# Mutating an antibody Fv against a carrier domain-containing protein

Target, a carrier domain-containing protein from Streptomyces: MNEQESVAREMTAIWCEVLDLGADEMDPDESLFEVGGTSLQAVKLMTRIQEAFGVELELTVVFAEGSVARLTELVEADLLAELDALEPAEVERLLREEAQNG

Starting Fv, numbered sequentially along each chain (H: heavy, L: light, target residues unprefixed): VH: QVQLVQSGAEVKKPGASVKVSCKASGYTSAAQRINWVRQAPGQGLEWMGWIFAVYDKANYAQKVQGRVTMTADTSTSTAYMDLRSLRSDDTAVYYCARPMPGRRPSWRFAMDVWGQGTTVTVSS VL: DIVMTQTPLSLSVTPGQPASISCKSSQSLVDSNGDTYFYWYLQKPGQPPQLLIYEVSKRFSGVPDRFSGSGSGTDFTLKISRVEAEDVGIYYCMQFLNRLGTFGQGTKVEIK

Predicted structure:
């Protein structure tokens, strides 16, 4: 089961499409704000994420905090909470614990 | 615009199996949870289960547990429902439906887009 | 399984008059986070079902404001303030607590 890789891979595709980048031209840790992205691009990202995953993120979160890595983490936490009846904050804590042990 | 397009009508004999497909259009991925709901002639709606393909996880209604398998092919945005050991009371219209997008998990259990339905007739 | 019981099963309404449909669940539909897994659907003649209300009282996009949902725990109500000809069909309540769904029996609404 590679759900983390699947969400990350699709998130990378969405990001690169919206920002008109090749996959080798993006840094997964740079936010939309840090790369000088626009609020229109933040809206496009939010819309594409909603279409792909059904998850509705807040515009301010997408613009200010939204890197490929961070958006992937937020979406995964929310989808796992949907699946397992956990709060998203609790899932984020568990994912951080797994990463440190991994 | 999201659409769910289902495979065509099926006529089967008791004991056979049927596999219904549900293709999402307007998206590059069908990694969202897909529900299956059926309706026997003149009867109400009966939820059968859902498949969450990105996590390879499915939940089935107790009545069909053991006879149904729900799968998805994310590369083609297509979900499948395979119902085995068919009986005459499996005669129904079978719908697929996808979750409403939303901020909270509970909102995403609402089914906002439905397929056109697939009639399955089981008769001797 | 959680049983959903609708009353009445059939309702004949003069156009422009209100309608009310009750749905009771065999157990509370509220999870530990305070979310309520309760929904209303309409199936018009010859059509697939359509979503009306999610999480007890939230109207889905495009649903007229003459539709309102209310309730808590185990007792839920759908009200139509003024029934119109386009509201004819079968109304279903549904629950999804514990990731397992069940529908009510349906309430047929007709115009007299």

All structures and binding effects here came from computational prediction, and none was measured at the bench.

## Round 1: L:R99E

The predicted effect of L:R99E on affinity was strongly detrimental. In CDR-L3, the arginine had hydrogen-bonded to the backbone of target A81 and E82 and rested against A85. With glutamate, no reliable binding pose emerged. Glutamate cannot donate those bonds, and its charge probably clashed with this acidic stretch. The starting design remained the parent sequence.

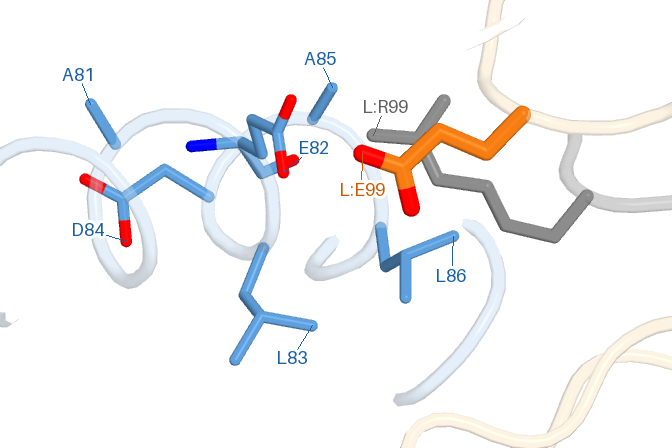
L:R99E near target A81, E82 and A85, with the old side chain gray, the new one orange and target residues blue. Each close-up shows one of several predicted models, with close polar atoms joined by dashes; the description keeps to bonds found in a majority of the models.

## Round 2: H:Y55D and H:R108K

The binder was modified through H:Y55D and H:R108K, and its computed affinity fell sharply. H:Y55 in CDR-H2 had lain against target E3, L79, L80 and L83, while H:R108 in CDR-H3 had formed salt bridges with D78 and E82. The variant could not be placed with confidence and was dropped. Aspartate suits a leucine patch poorly, and lysine lacks arginine's broad hydrogen-bonding group, so either mutation could have been responsible.

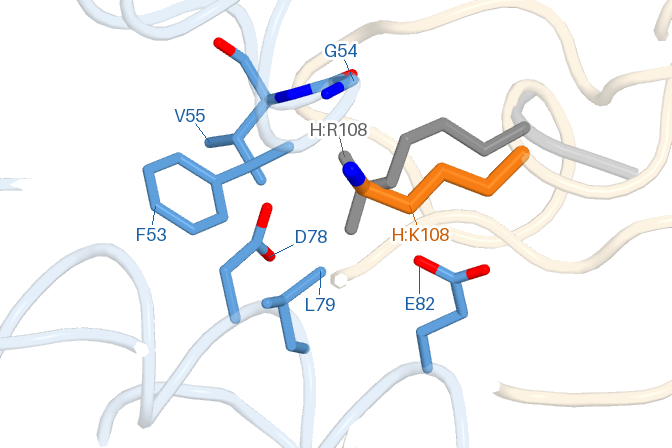
H:R108K laid onto the parent's pose, near target D78 and E82.

## Round 3: L:N33D

With L:N33D, the binder was expected to bind much as before. The CDR-L1 asparagine had touched target E87, whereas aspartate made no lasting contact, suggesting that this interaction mattered little. The parent sequence stayed.

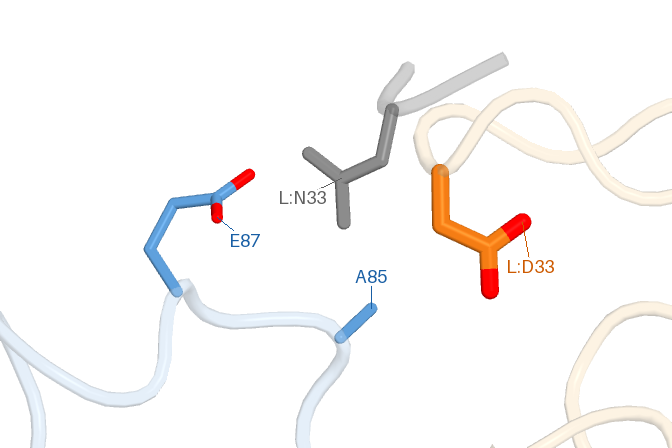
L:N33D beside target A85 and E87.

## Round 4: H:P105I

Variant H:P105I was predicted to be affinity-enhancing. Proline at this CDR-H3 position had contacted only target E82, but isoleucine reached A81 too. H:F52 also gained contact with E82, although H:R108 lost its hydrogen bond to the D78 backbone. The larger, branched side chain probably covered the helix surface better. This variant became the parent sequence.

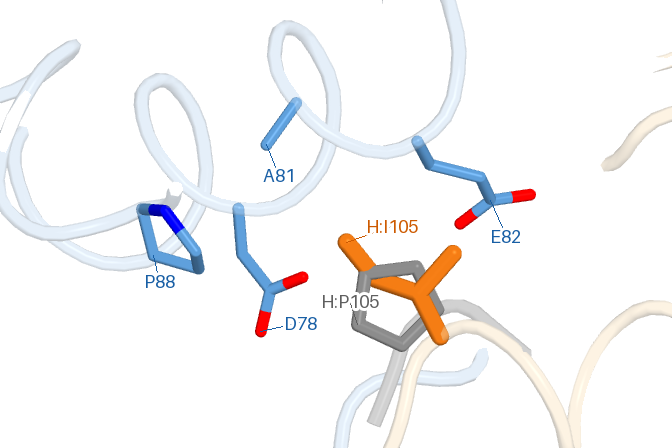
H:P105I with target D78, A81 and E82.

## Round 5: H:Y55L

H:Y55L weakened modelled binding. Leucine met the same target residues as tyrosine (E3, L79, L80 and L83), while H:Q32 lost its hydrogen bond to the E51 backbone. Hydrophobicity alone seemed insufficient, perhaps because a broad ring covers the leucine patch more fully. Tyrosine was retained.

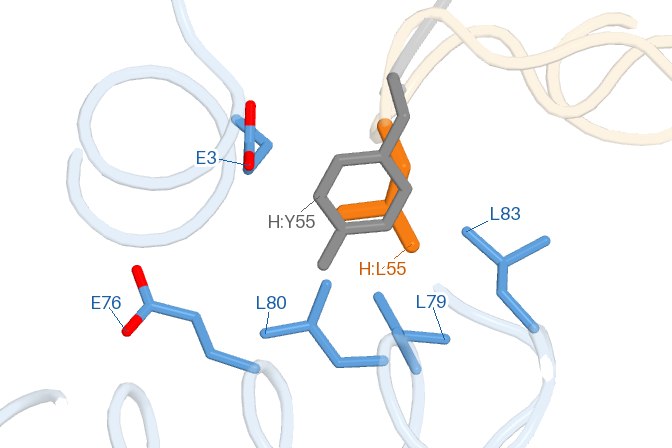
H:Y55L with target E3, L79, L80 and L83.

## Round 6: H:A31G

For H:A31G, essentially no effect on affinity was expected. The CDR-H1 alanine had leaned on target F53, and glycine instead made a main-chain hydrogen bond with A52. The exchange apparently balanced out, and the parent sequence was unchanged.

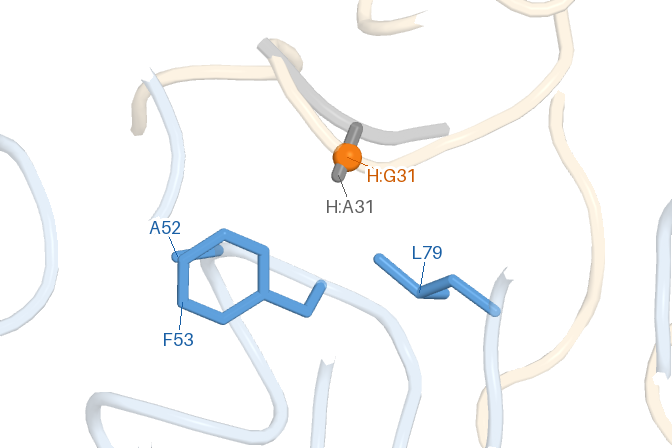
H:A31G near target A52, F53 and L79.

## Round 7: H:R104S

H:R104S altered CDR-H3, and predicted affinity held steady. Neither side chain engaged the target consistently, and a new hydrogen bond from L:N33 to E87 brought no evident benefit. Even against an acidic target, a positive charge without a partner seemed dispensable. The mutation was not kept.

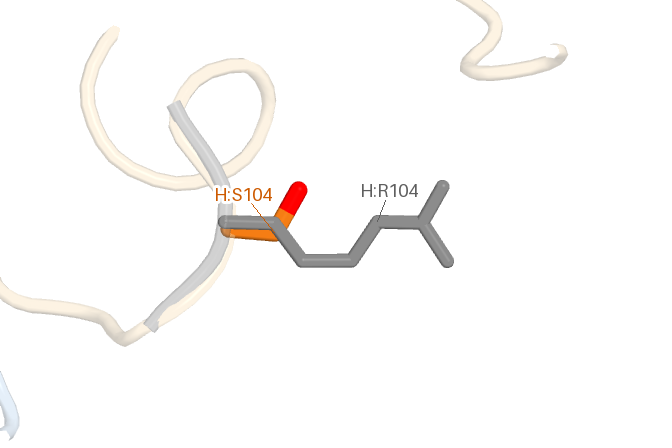
H:R104S, with no target residue close enough to be drawn.

## Round 8: H:Y27H

With H:Y27H, the modelled binder held the target about as avidly as before. Histidine preserved this CDR-H1 position's contact with target E51 but lost tyrosine's hydrogen bond to its backbone, which suggested that the bond contributed little. The parent sequence kept tyrosine.

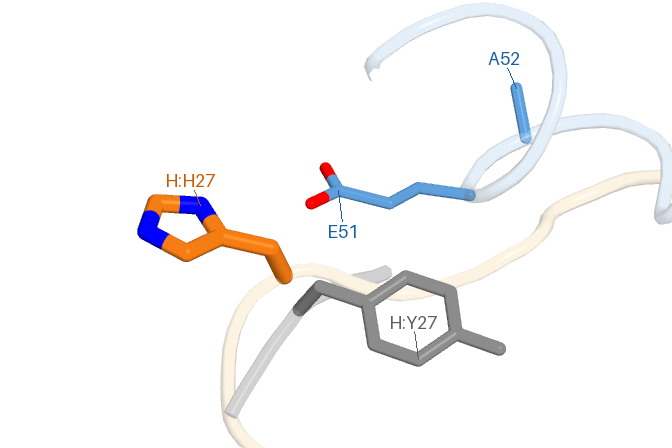
H:Y27H beside target E51 and A52.

## Round 9: H:A30I

Variant H:A30I was computed to be affinity-preserving. The CDR-H1 alanine had only grazed target E10 and A52. Isoleucine settled against E10 and F53, but H:Q32 lost its hydrogen bond to the E51 backbone, possibly cancelling the gain. It was not carried forward.

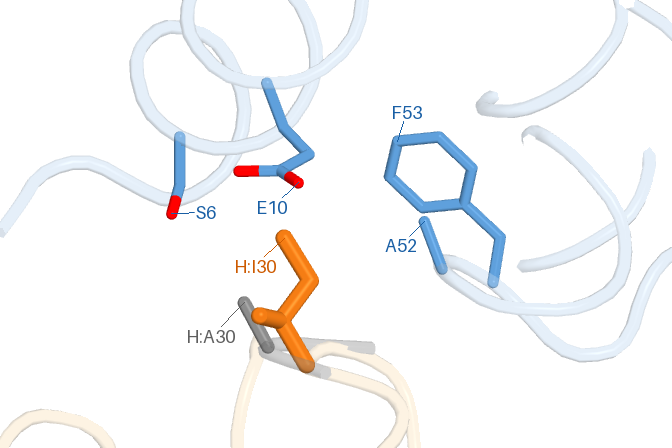
H:A30I with target E10, A52 and F53.

## Round 10: H:A53P

H:A53P strengthened predicted binding. Neither residue at this CDR-H2 position made steady contact with the target, so the contacts did not explain the gain. Proline restricts the backbone and may have steadied the loop presenting H:F52 and H:Y55. The mutation joined the parent sequence.

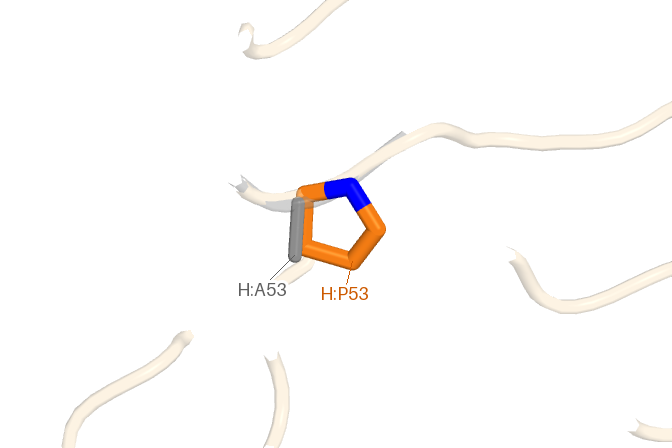
H:A53P, with no target residue near enough to appear.

## Round 11: H:A31G and H:V54L

Together, H:A31G and H:V54L had a beneficial effect on computed affinity. In CDR-H2, valine had skimmed target E3 and V7, whereas the longer leucine lay against E5 and S6. Glycine gave up alanine's packing on F53, only brushing it, A52 and L79. Framework residue H:T74 gained a hydrogen bond to E5 and H:R108 reached G54, while H:F52 lost contact with E82 and L:R99 with A85.

H:A31G had been neutral on an earlier parent, which pointed toward the leucine, but H:V54L was never tested alone. Both entered the parent sequence.

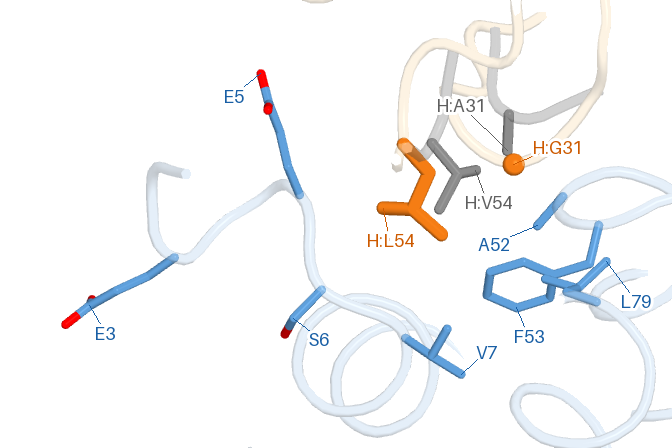
H:V54L and H:A31G with target E5, S6, A52 and F53.

## Round 12: H:G31A and H:I105K

The binder was changed through H:G31A and H:I105K, and its predicted affinity dropped steeply. Alanine regained contact with target F53, and lysine kept the contacts with A81 and E82 while hydrogen-bonding to the A81 backbone. However, L:R99 traded its bonds to the A81 and E82 backbone for one to L83, and H:R108 left G54. Lysine may have displaced L:R99 by competing for the same stretch, though the mutations were not separated. Both were discarded.

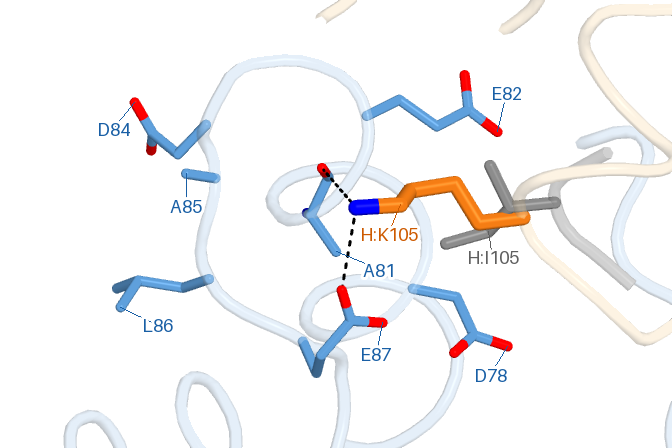
H:I105K near target D78, A81 and E82.

## Round 13: H:Y55V

With H:Y55V, the binder was expected to bind less avidly. Tyrosine had spanned target L79, L80 and L83, but the short valine scarcely reached L83. A new contact between H:R103 and E58 did not make up the difference. As with leucine, a smaller aliphatic group seemed a poor substitute for the ring, and tyrosine stayed.

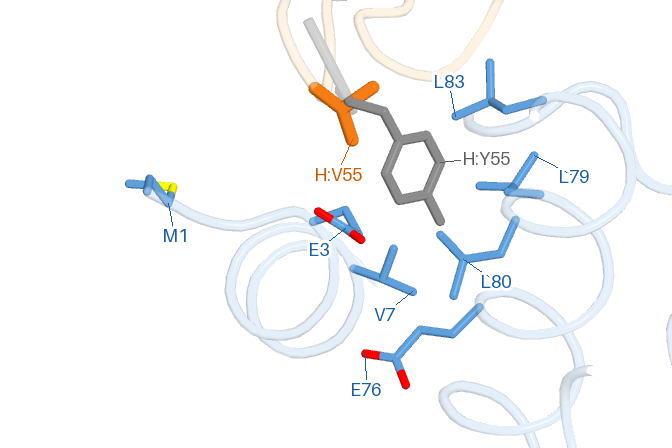
H:Y55V with target L79, L80 and L83.

## Round 14: H:G102E

Variant H:G102E was modelled as severely affinity-lowering. This CDR-H3 glycine had paired its backbone with those of target G54 and E56, and the mutant yielded no trustworthy pose. Such a close approach probably left little room for a side chain, especially an acidic one near E56. Glycine was retained.

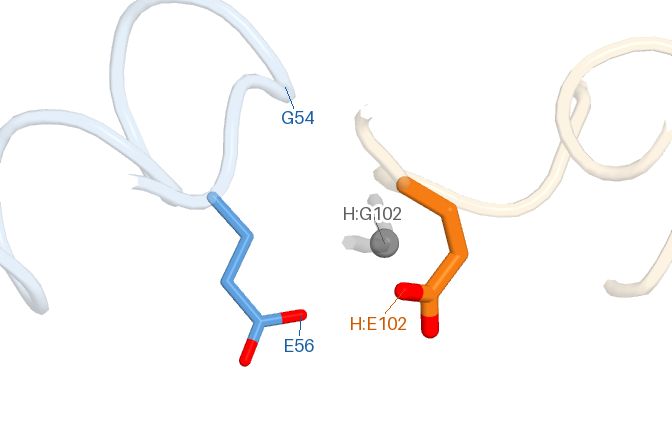
H:G102E beside target G54 and E56.

## Round 15: H:R108G

H:R108G greatly weakened predicted binding. Arginine had formed salt bridges with target D78 and E82 and touched G54; without it, the binder's placement became uncertain. Losing the charge pairing was the likely cause, perhaps compounded by a more flexible loop. The parent sequence stood.

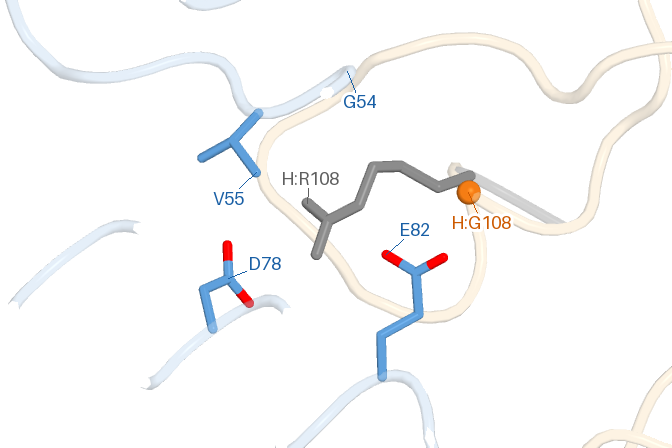
H:R108G laid onto the parent's pose, with target G54, D78 and E82.

## Round 16: H:I105P and H:F109N

The computed effect of H:I105P with H:F109N was highly detrimental. Isoleucine had covered target A81 and E82, whereas proline only grazed D78 and E82. Further along CDR-H3, asparagine lost phenylalanine's contact with E82. H:R108 also left G54, and L:R99 lost its bond to A81. Stripping packing from around E82 probably loosened this region, though each mutation's share was unclear. Neither was kept.

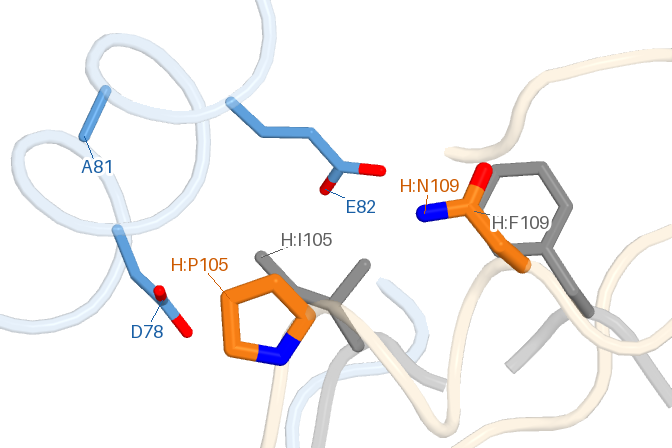
H:I105P and H:F109N with target D78, A81 and E82.

## Round 17: H:Y27L

H:Y27L modified CDR-H1, and expected affinity stayed about level. Leucine rested against target E51 as tyrosine had, so a ring appeared unnecessary here. L:N33 gained a hydrogen bond to E87 and L:R99 a contact with A85, without clear benefit. The parent sequence was unchanged.

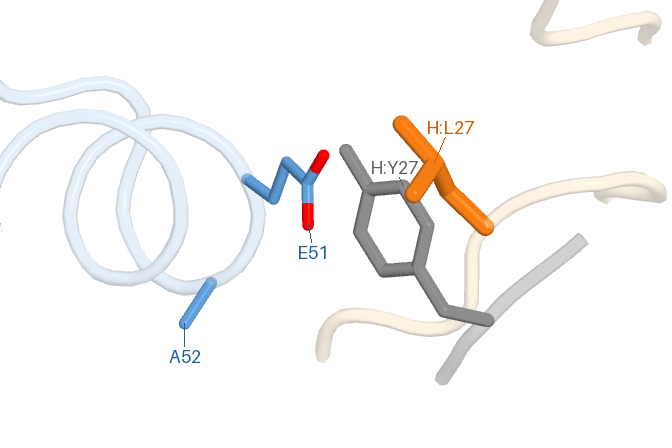
H:Y27L beside target E51 and A52.

## Round 18: H:G31S and H:I105K

With H:G31S and H:I105K, the binder was predicted to bind far less avidly. Serine made firmer contact with target F53 than glycine had, while lysine kept E82 but lost A81. The pose shifted, H:R108 left G54, and L:R99 again lost its bonds to the A81 and E82 backbone. The resemblance to round 12 implicated lysine, although both variants also replaced H:G31. The pair was dropped.

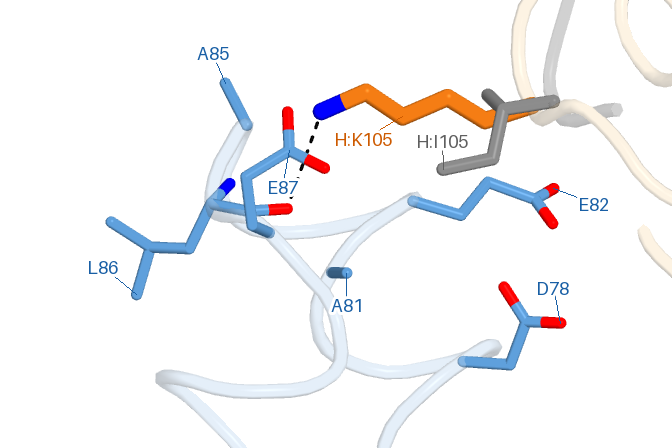
H:I105K with target A81, E82 and A85.

## The final design and what the predictions favored

The best design came from round 11 and carried H:A31G, H:A53P, H:V54L and H:P105I. Its interface was modelled with confidence, and its predicted binding was far better than the starting Fv's.

Final sequence: VH: QVQLVQSGAEVKKPGASVKVSCKASGYTSAGQRINWVRQAPGQGLEWMGWIFPLYDKANYAQKVQGRVTMTADTSTSTAYMDLRSLRSDDTAVYYCARPMPGRRISWRFAMDVWGQGTTVTVSS VL: DIVMTQTPLSLSVTPGQPASISCKSSQSLVDSNGDTYFYWYLQKPGQPPQLLIYEVSKRFSGVPDRFSGSGSGTDFTLKISRVEAEDVGIYYCMQFLNRLGTFGQGTKVEIK

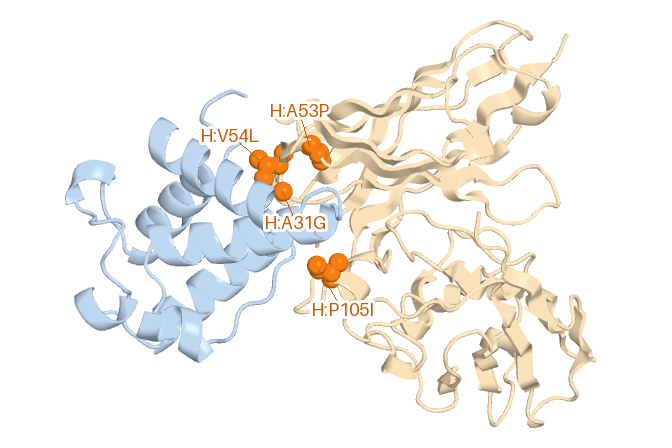
The final complex, with the target pale blue, the binder pale orange and side chains that differ from the start as orange spheres.

Around target D78, A81 and E82, the predictions favored precisely placed arginines with hydrophobic neighbors. H:R108 and the untested H:R33 supplied salt bridges, L:R99 held the backbone, and H:I105 and H:F109 packed alongside. The L79, L80 and L83 patch was best served by aromatic H:Y55, accompanied by H:W50 and H:F52. Main-chain pairing with G54 and E56 appeared to need glycine at H:102.

Proline at H:53 was also favored, as was leucine at H:54 together with glycine at H:31. Positions H:27, H:30, H:104 and L:33 tolerated the substitutions tried. The predictions argued against glutamate at L:99 or H:102, smaller side chains at H:55, removing H:R108, thinning the packing around E82 and, probably, lysine at H:105. Positive charge seemed useful against this acidic target only where it found a partner without disturbing its neighbors.